Designing a minibinder against a rhodanese domain-containing protein from Phaeodactylum tricornutum

The surface this binder covers is partly helix and partly loop: a patch of methionine, leucine and isoleucine bordered by polar and charged side chains. The target is a rhodanese domain-containing protein from Phaeodactylum tricornutum, and the 67-residue binder meets it with helices 1 and 3. Every structure and binding effect described here is computed, not measured.

Target sequence: MQSLLADLDTNGRGKTRTVALDVRSPAEVSQTGPLSPSVITFPLNLIQEGAFAMPEKEFQKKYGIAKPLPDERLVFSCKSGMRAGMAADIAAKAGYKNVVVYPGGSAEWF

Starting binder: DHLSESDRILREFIYNILYIIWKAYRNGKISKKTAKSIFRIFMEIAREAGDKELLEEIEDAYKDILA

Here is the predicted structure of the unmutated complex.
Amino acid sequence: MQSLLADLDTNGRGKTRTVALDVRSPAEVSQTGPLSPSVITFPLNLIQEGAFAMPEKEFQKKYGIAKPLPDERLVFSCKSGMRAGMAADIAAKAGYKNVVVYPGGSAEWF
Amino acid sequence: DHLSESDRILREFIYNILYIIWKAYRNGKISKKTAKSIFRIFMEIAREAGDKELLEEIEDAYKDILA
């Protein structure tokens, strides 16, 4: 995970084809700070409510980032890995082909 | 961290169970009420075991997905 984040921070989403999403609540992320500058806070409740079913333009307008493409690598993190696994399950069912769960989450990073 | 091997195995077992229960709820196989009850049981198990970290993880997931 740390080498993946270093590559993402250095080369960016376009070159790495990777989107890293922290599914903890905004309050949790506020307490610890983000895991790296490239990790996007994207709470699990938004994913459970259907964020990945949303059209790309609506997604961009609502969340301020380009919607992850089906062939991009989605990396989910949380505190322990449990919520990240839930997010990964939803993403896979929404058609994302390359989904990774980081099992250690934020507890391993701080 | 002085967490024993058996305690670590128990935590992973509980996480896997709760993930399965959440999937059952999402798939309409059990009600939200049933899923909530099961999560609360495992919160109490964590509390009785004195595993504060496990308790907090279950509570955070409950708040995010069932509350």

Replacements are always in the binder, and the residues they touch belong to the target. Each design is made from, and compared with, the best so far, called the working design. At first this is the starting binder.

1. E57 in helix 3 rests against the target's K79 and S80 and hydrogen-bonds to S80. Is the E57Q variant predicted to gain or lose affinity? It loses affinity, and no reliable binding position emerges. Glutamine keeps the shape of glutamate without its charge, so an acid probably matters beside this basic part of the target.

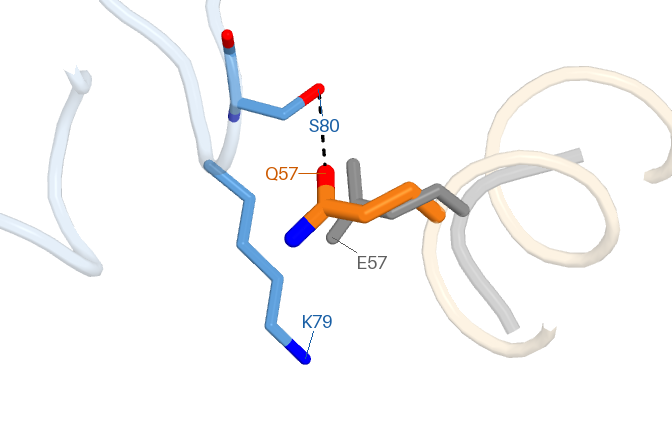
E57Q is shown near the target's K79 and S80, with the old side chain gray, the new one orange and target residues blue. Here and below, any dashes link polar atoms that lie close in one sampled model; the text goes by what most predictions agree on, which may be fewer bonds.

2. W22 in helix 1 covers the target's M86, D89 and I90 and hydrogen-bonds to Q48, while E57 meets K79 and S80. Is W22H/E57Q predicted to improve on the working design? No, it is a step backward, with no dependable placement. E57Q is already unfavorable alone, so this says little about histidine beyond its failure to compensate.

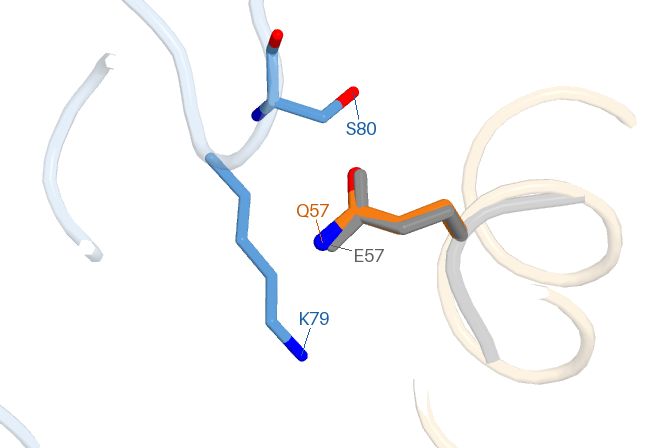
E57Q, overlaid on the working design's pose, is shown with the target's K79 and S80.

3. Consider K23Q/I58D/D60Q/D64Q. K23 forms a salt bridge with the target's D89, and I58 grazes M82. D60 and D64 both lie near the like-charged E28, though D64 also pairs with R83. Would you keep this variant or drop it? Drop it; predicted binding suffers and the pose is uncertain. Any relief of repulsion may be outweighed by removing salt bridges and putting a charge at a hydrophobic position.

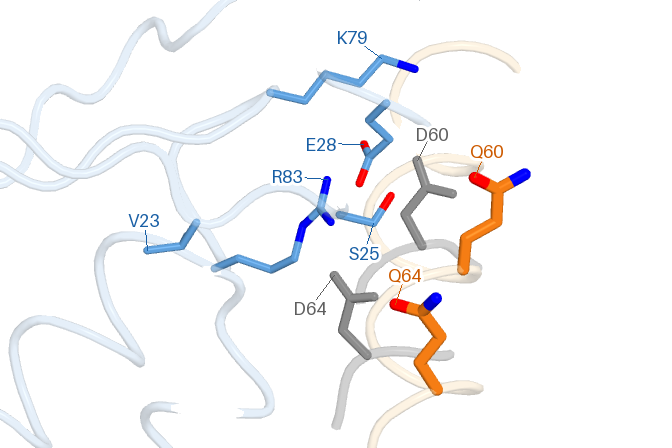
D64Q and D60Q, overlaid on the working design's pose, appear with the target's E28, K79 and R83.

4. L18 and I58 brush the target's M82, E56 forms a salt bridge with K79, and E57 bonds to S80. Should L18A/E56K/E57G/I58V be considered a downgrade? Yes, a predicted downgrade, without a trustworthy pose. A lysine facing K79 and a helix-weakening glycine in place of an acid are both plausible causes.

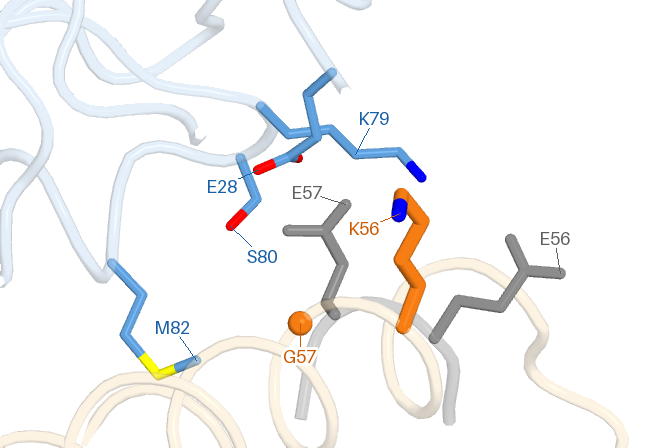
E57G and E56K are superimposed on the working design's pose beside the target's K79, S80 and M82.

5. Y15 lies against the target's M82, and Y19 against M86 and D89. R26 touches I90 and Q48, bonding to the latter's backbone, and D64 pairs with R83. How does Y15K/Y19I/R26Y/D64W affect recognition of the target? Predicted recognition suffers, and the binder finds no clear seat. Both helices change at once, so no single replacement can be blamed.

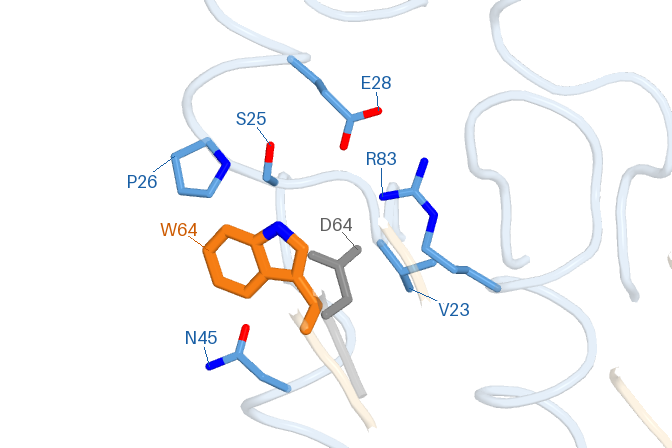
D64W is shown with the target's E28, N45 and R83.

6. In helix 3, A61 touches the target's R83, while I65 nestles among L44, Q48 and M86 and bonds to Q48 through its backbone. What happens to binding with A61Q/I65M? It is predicted to weaken, leaving the arrangement unresolved. Both new side chains are longer and may hold the helix away from the target.

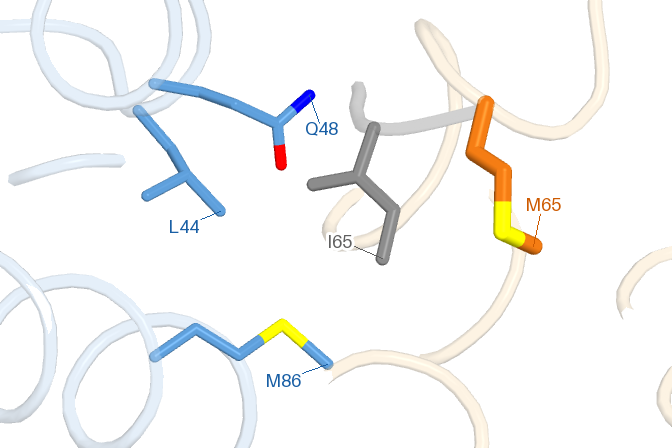
I65M, overlaid on the working design's pose, is shown with the target's L44, Q48 and M86.

7. R26 reaches the target's Q48 and I90, and E57 sits against K79 and S80. Does R26Q/E57V gain or lose affinity? It loses predicted affinity and yields no credible complex. Valine has neither the charge nor the hydrogen-bonding group of glutamate, a likely cost, although R26Q may contribute.

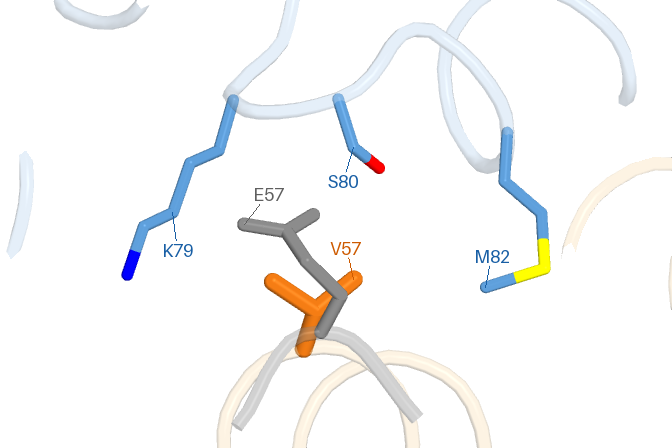
E57V is shown beside the target's K79, S80 and M82.

8. W22 spans the target's M86, D89 and I90 and bonds to Q48, while E57 bonds to S80. Is W22R/E57D an improvement? No, it is a predicted step backward, and its placement is doubtful. Arginine puts a charge over hydrophobic surface and aspartate shortens the acid's reach; this design cannot separate the effects.

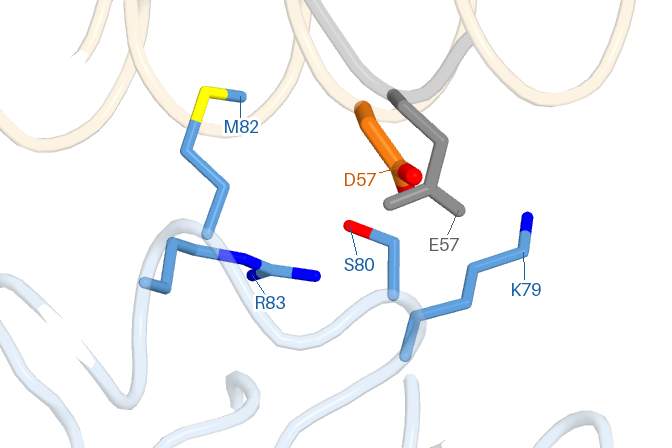
E57D is superimposed on the working design's pose near the target's K79, S80 and R83.

9. Y15 contacts the target's M82, R26 meets Q48 and I90, N27 skims K93, and E57 adjoins K79 and S80. Would you keep Y15H/R26Q/N27D/E57K or drop it? Drop it; computed binding suffers, with no convincing pose. Reversing the charge at binder position 57, next to the target's K79, is one likely contributor.

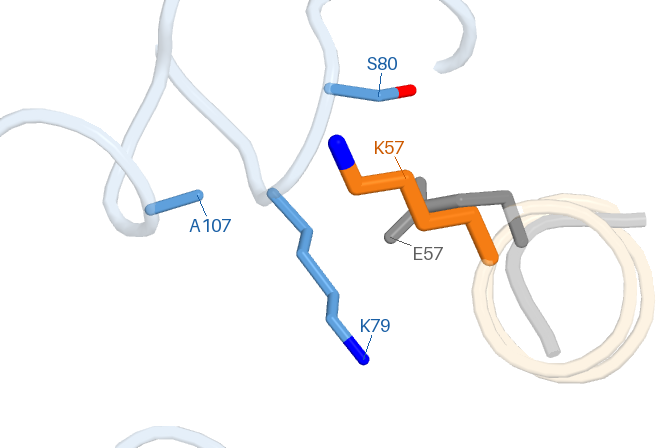
E57K is shown with the target's K79, S80 and A107.

10. D60 in helix 3 sits close to the target's E28, acid beside acid. Is D60H a downgrade? No, it is a predicted upgrade and becomes the working design. H60 lies against E28 and R83, probably helping by exchanging repulsion for a ring that both can contact. Elsewhere, binder Y19 reaches G85, E53 pairs with K79 and D64 touches L44. W22 and R26 lose their hydrogen bonds to the target's Q48, so these appear dispensable here.

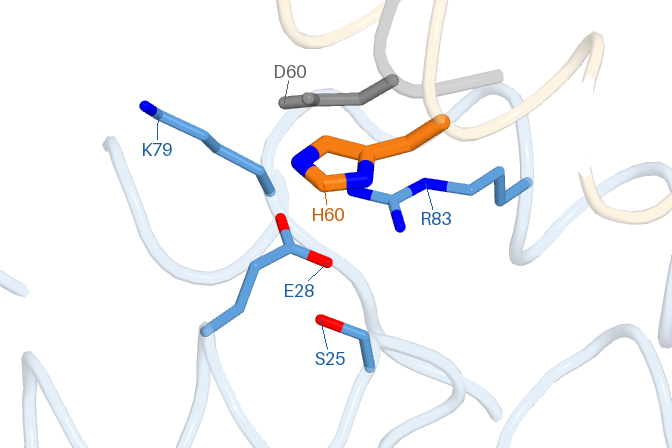
D60H is shown among the target's S25, E28, K79 and R83.

11. Y19 now covers the target's G85 and M86, and I65 sits among L44, Q48 and M86. What does Y19L/I65V do to recognition? Predicted recognition improves greatly, and both replacements are carried forward. L19 and V65 keep the same partners. Binder F39 and A61 now reach M86, while K23 touches D89 but loses its salt bridge. Smaller side chains may let the helices settle closer around M86, though neither replacement is tested alone.

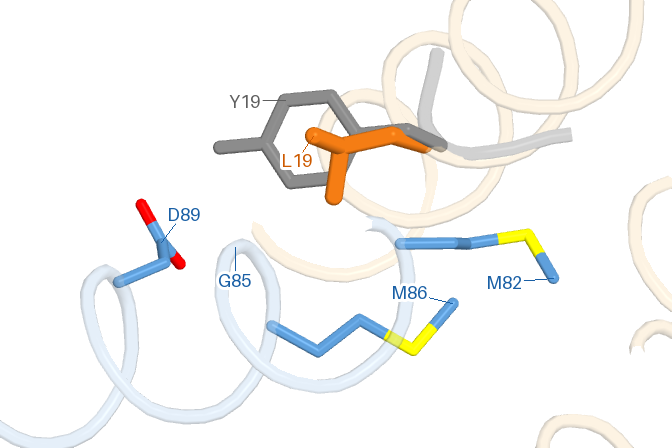
Y19L is shown with the target's M82, G85, M86 and D89.

12. H60 touches the target's E28 and R83, D64 touches L44 and N45, and V65 meets L44, Q48 and M86; the terminal A67 has no lasting partner. What happens with H60N/D64A/V65I/A67G? Predicted binding gets weaker. N60 hydrogen-bonds to E28 and still touches R83, A64 and I65 keep the same neighbors, and G67 stays free. Binder F39 and A61 leave M86, A61 turns to R83, and E53 loses its packing against K79. Restoring isoleucine may undo a closer fit, but the cause is not isolated.

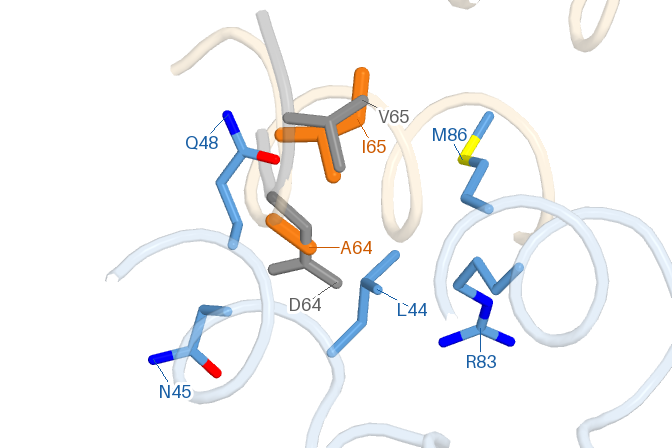
V65I and D64A are shown with the target's L44, N45, Q48 and M86.

13. R8 just reaches the target's E108, K23 rests on D89, D64 meets L44 and N45, and V65 lies among L44, Q48 and M86. Does R8M/K23R/D64S/V65R gain or lose affinity? It loses a great deal of predicted affinity and has no reliable pose. V65R is the chief suspect, since it puts a long, charged side chain in a largely hydrophobic spot.

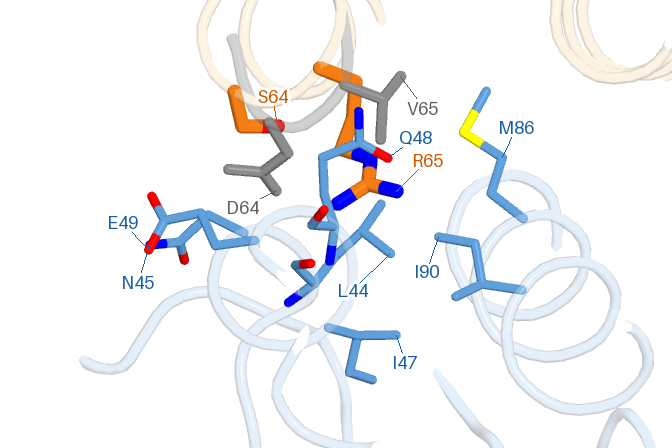
V65R and D64S, overlaid on the working design's pose, appear with the target's L44, N45, Q48 and M86.

14. R8 grazes the target's E108, E12 has no regular partner, and N27 hydrogen-bonds to K93. E57, though near the acidic E28, now touches M82, bonds to S80 and forms a salt bridge with R83. Is R8I/E12D/N27G/E57L an improvement? No, it is a large predicted step backward, with no settled placement. Leucine and glycine cannot make those polar side-chain bonds, which may explain the loss.

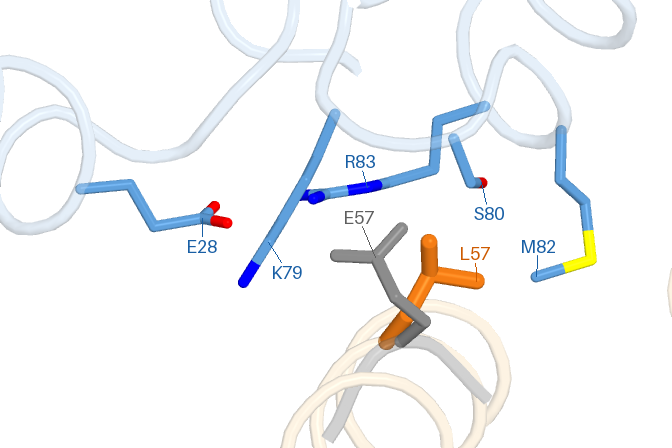
E57L is superimposed on the working design's pose near the target's S80, M82 and R83.

15. E12 makes no persistent contact, L19 covers the target's G85 and M86, and D64 meets L44 and N45. R26 pairs with D89 and touches I90, but lies near the like-charged K93. Would you keep E12R/L19F/R26M/D64A or drop it? Keep it; predicted binding improves, making this the working design. R12 reaches E108 and W109, M26 touches Q48, and F19 and A64 retain the same partners. Binder W22 regains its bond to Q48 and K23 its salt bridge to D89, though K23 nears K93, and F39 and A61 leave M86. The wider footprint may help, but the credit belongs to the set.

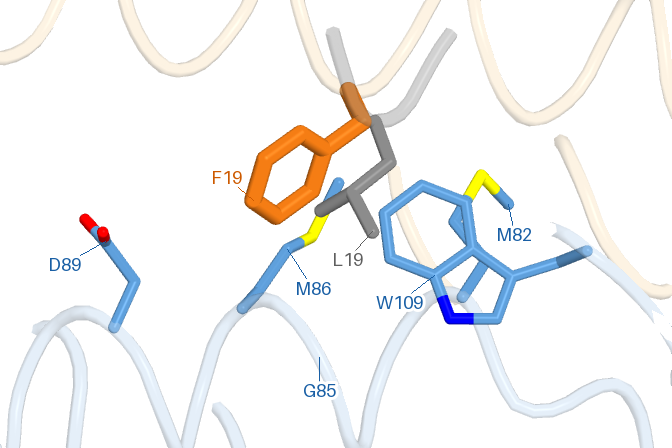
L19F is shown with the target's G85, M86, D89 and W109.

16. R12 lies against the target's E108 and W109, N16 also touches W109, and W22 covers M86, D89 and I90 while bonding to Q48. I30, in a loop, has no regular partner. Is R12G/N16M/W22M/I30L a downgrade? Yes, a large predicted downgrade. G12 and M16 only skim W109, M22 retains just M86, and L30 stays free; binder M26 also leaves Q48. Thinner contact at both ends of the helix 1 interface is the likely cause.

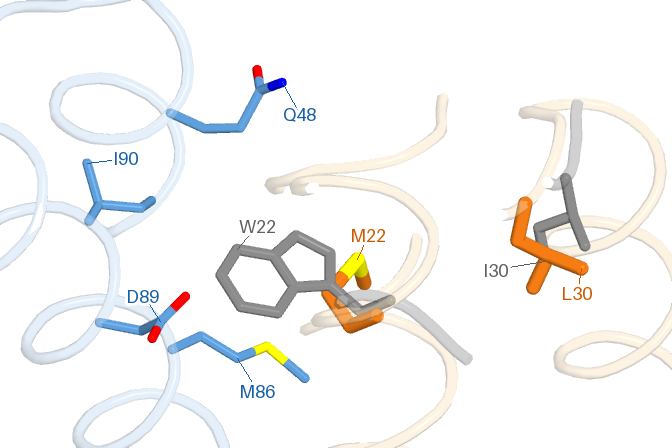
W22M and I30L are shown with the target's Q48, M86, D89 and I90.

17. R12 and N16 both touch the target's W109, R12 also meets E108, and E53 brushes K79. V65 sits among L44, Q48 and M86, its backbone bonded to Q48. How does R12A/N16T/E53M/V65Y affect recognition? Predicted recognition suffers badly, and no dependable complex forms. Tyrosine may be too bulky for the valine's place, and shorter side chains may lose their hold on W109.

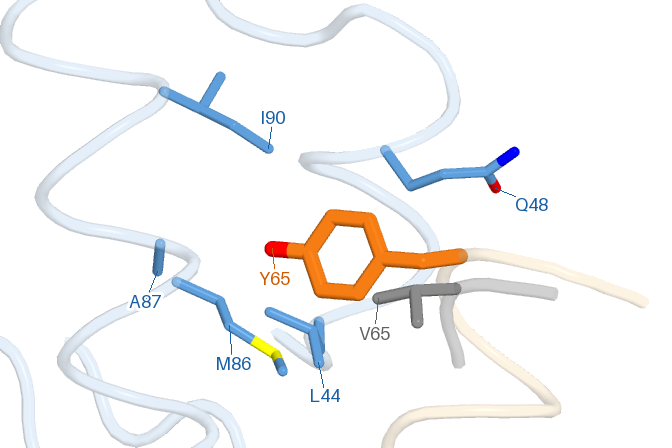
V65Y is shown among the target's L44, Q48, M86 and I90.

18. W22 stretches across the target's M86, D89 and I90 and hydrogen-bonds to Q48. What happens with W22F alone? Predicted binding gets weaker. F22 keeps M86 and I90 but loses D89 and the hydrogen bond, and the return of binder F39 and A61 to M86 does not compensate. Since design 10 improves without that bond, tryptophan's broader ring may matter as well as its NH group.

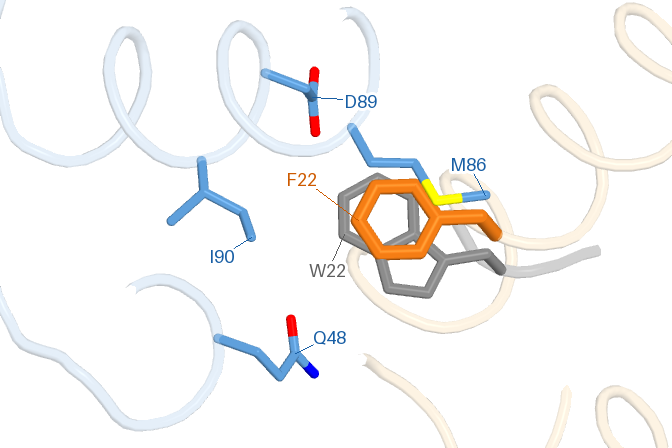
W22F is shown with the target's Q48, M86, D89 and I90.

19. K23 pairs with the target's D89 near K93, and E57 bonds to S80 and pairs with R83 near E28. Does K23R/E57D gain or lose affinity? Neither; predicted affinity is about conserved, and the working design stands. R23 and D57 preserve the salt bridges and the S80 bond, probably because both charges are retained. D57 packs less but is no longer close to E28. This tolerance points toward W22R as the trouble in design 8, although the background differs.

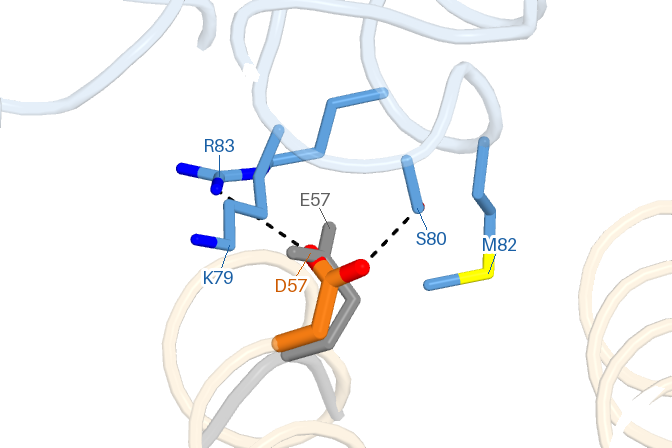
E57D is shown with the target's K79, S80, M82 and R83.

The best overall is design 15, which differs from the start by E12R/Y19F/R26M/D60H/D64A/I65V. It is predicted to bind far better than the starting binder, and its modelled interface is well defined.

Final binder: DHLSESDRILRRFIYNILFIIWKAYMNGKISKKTAKSIFRIFMEIAREAGDKELLEEIEHAYKAVLA

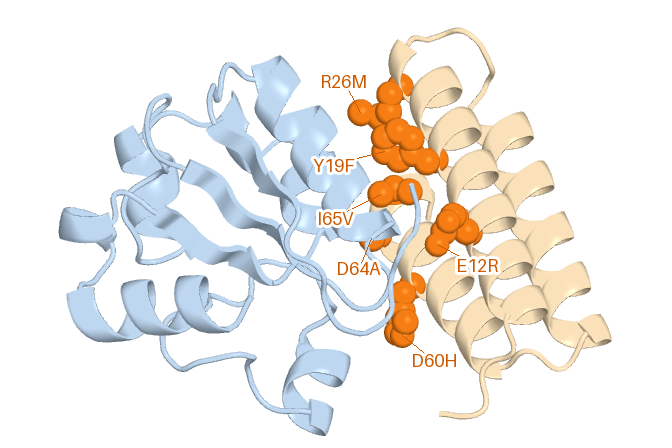
The final complex shows the target in pale blue and the binder in pale orange, with side chains that differ from the start as orange spheres.

The predictions favor a hydrophobic center around the target's M82, G85, M86 and I90. Binder Y15 and L18 cover M82, leucine or phenylalanine at 19 covers G85 and M86, and tryptophan at 22 outperforms phenylalanine. In helix 3, the favored design has compact side chains, A64 and V65, against the target's L44, with V65 also meeting Q48 and M86.

Around this center, the predictions favor an acid at binder position 57 for the target's S80 and R83, and histidine over aspartate at 60 beside E28. Lysine or arginine at 23 pairs with the target's D89, and N27 bonds to K93. Binder R12 and N16 extend the interface to the target's W109, and M26 meets Q48, though their individual worth is untested.

The clearest things to avoid, by these predictions, are removing the charge at binder position 57, leaving aspartate at 60 and shrinking W22. Long or bulky side chains at 65 and short ones at 12 also look unfavorable, but that evidence comes only from designs with several replacements.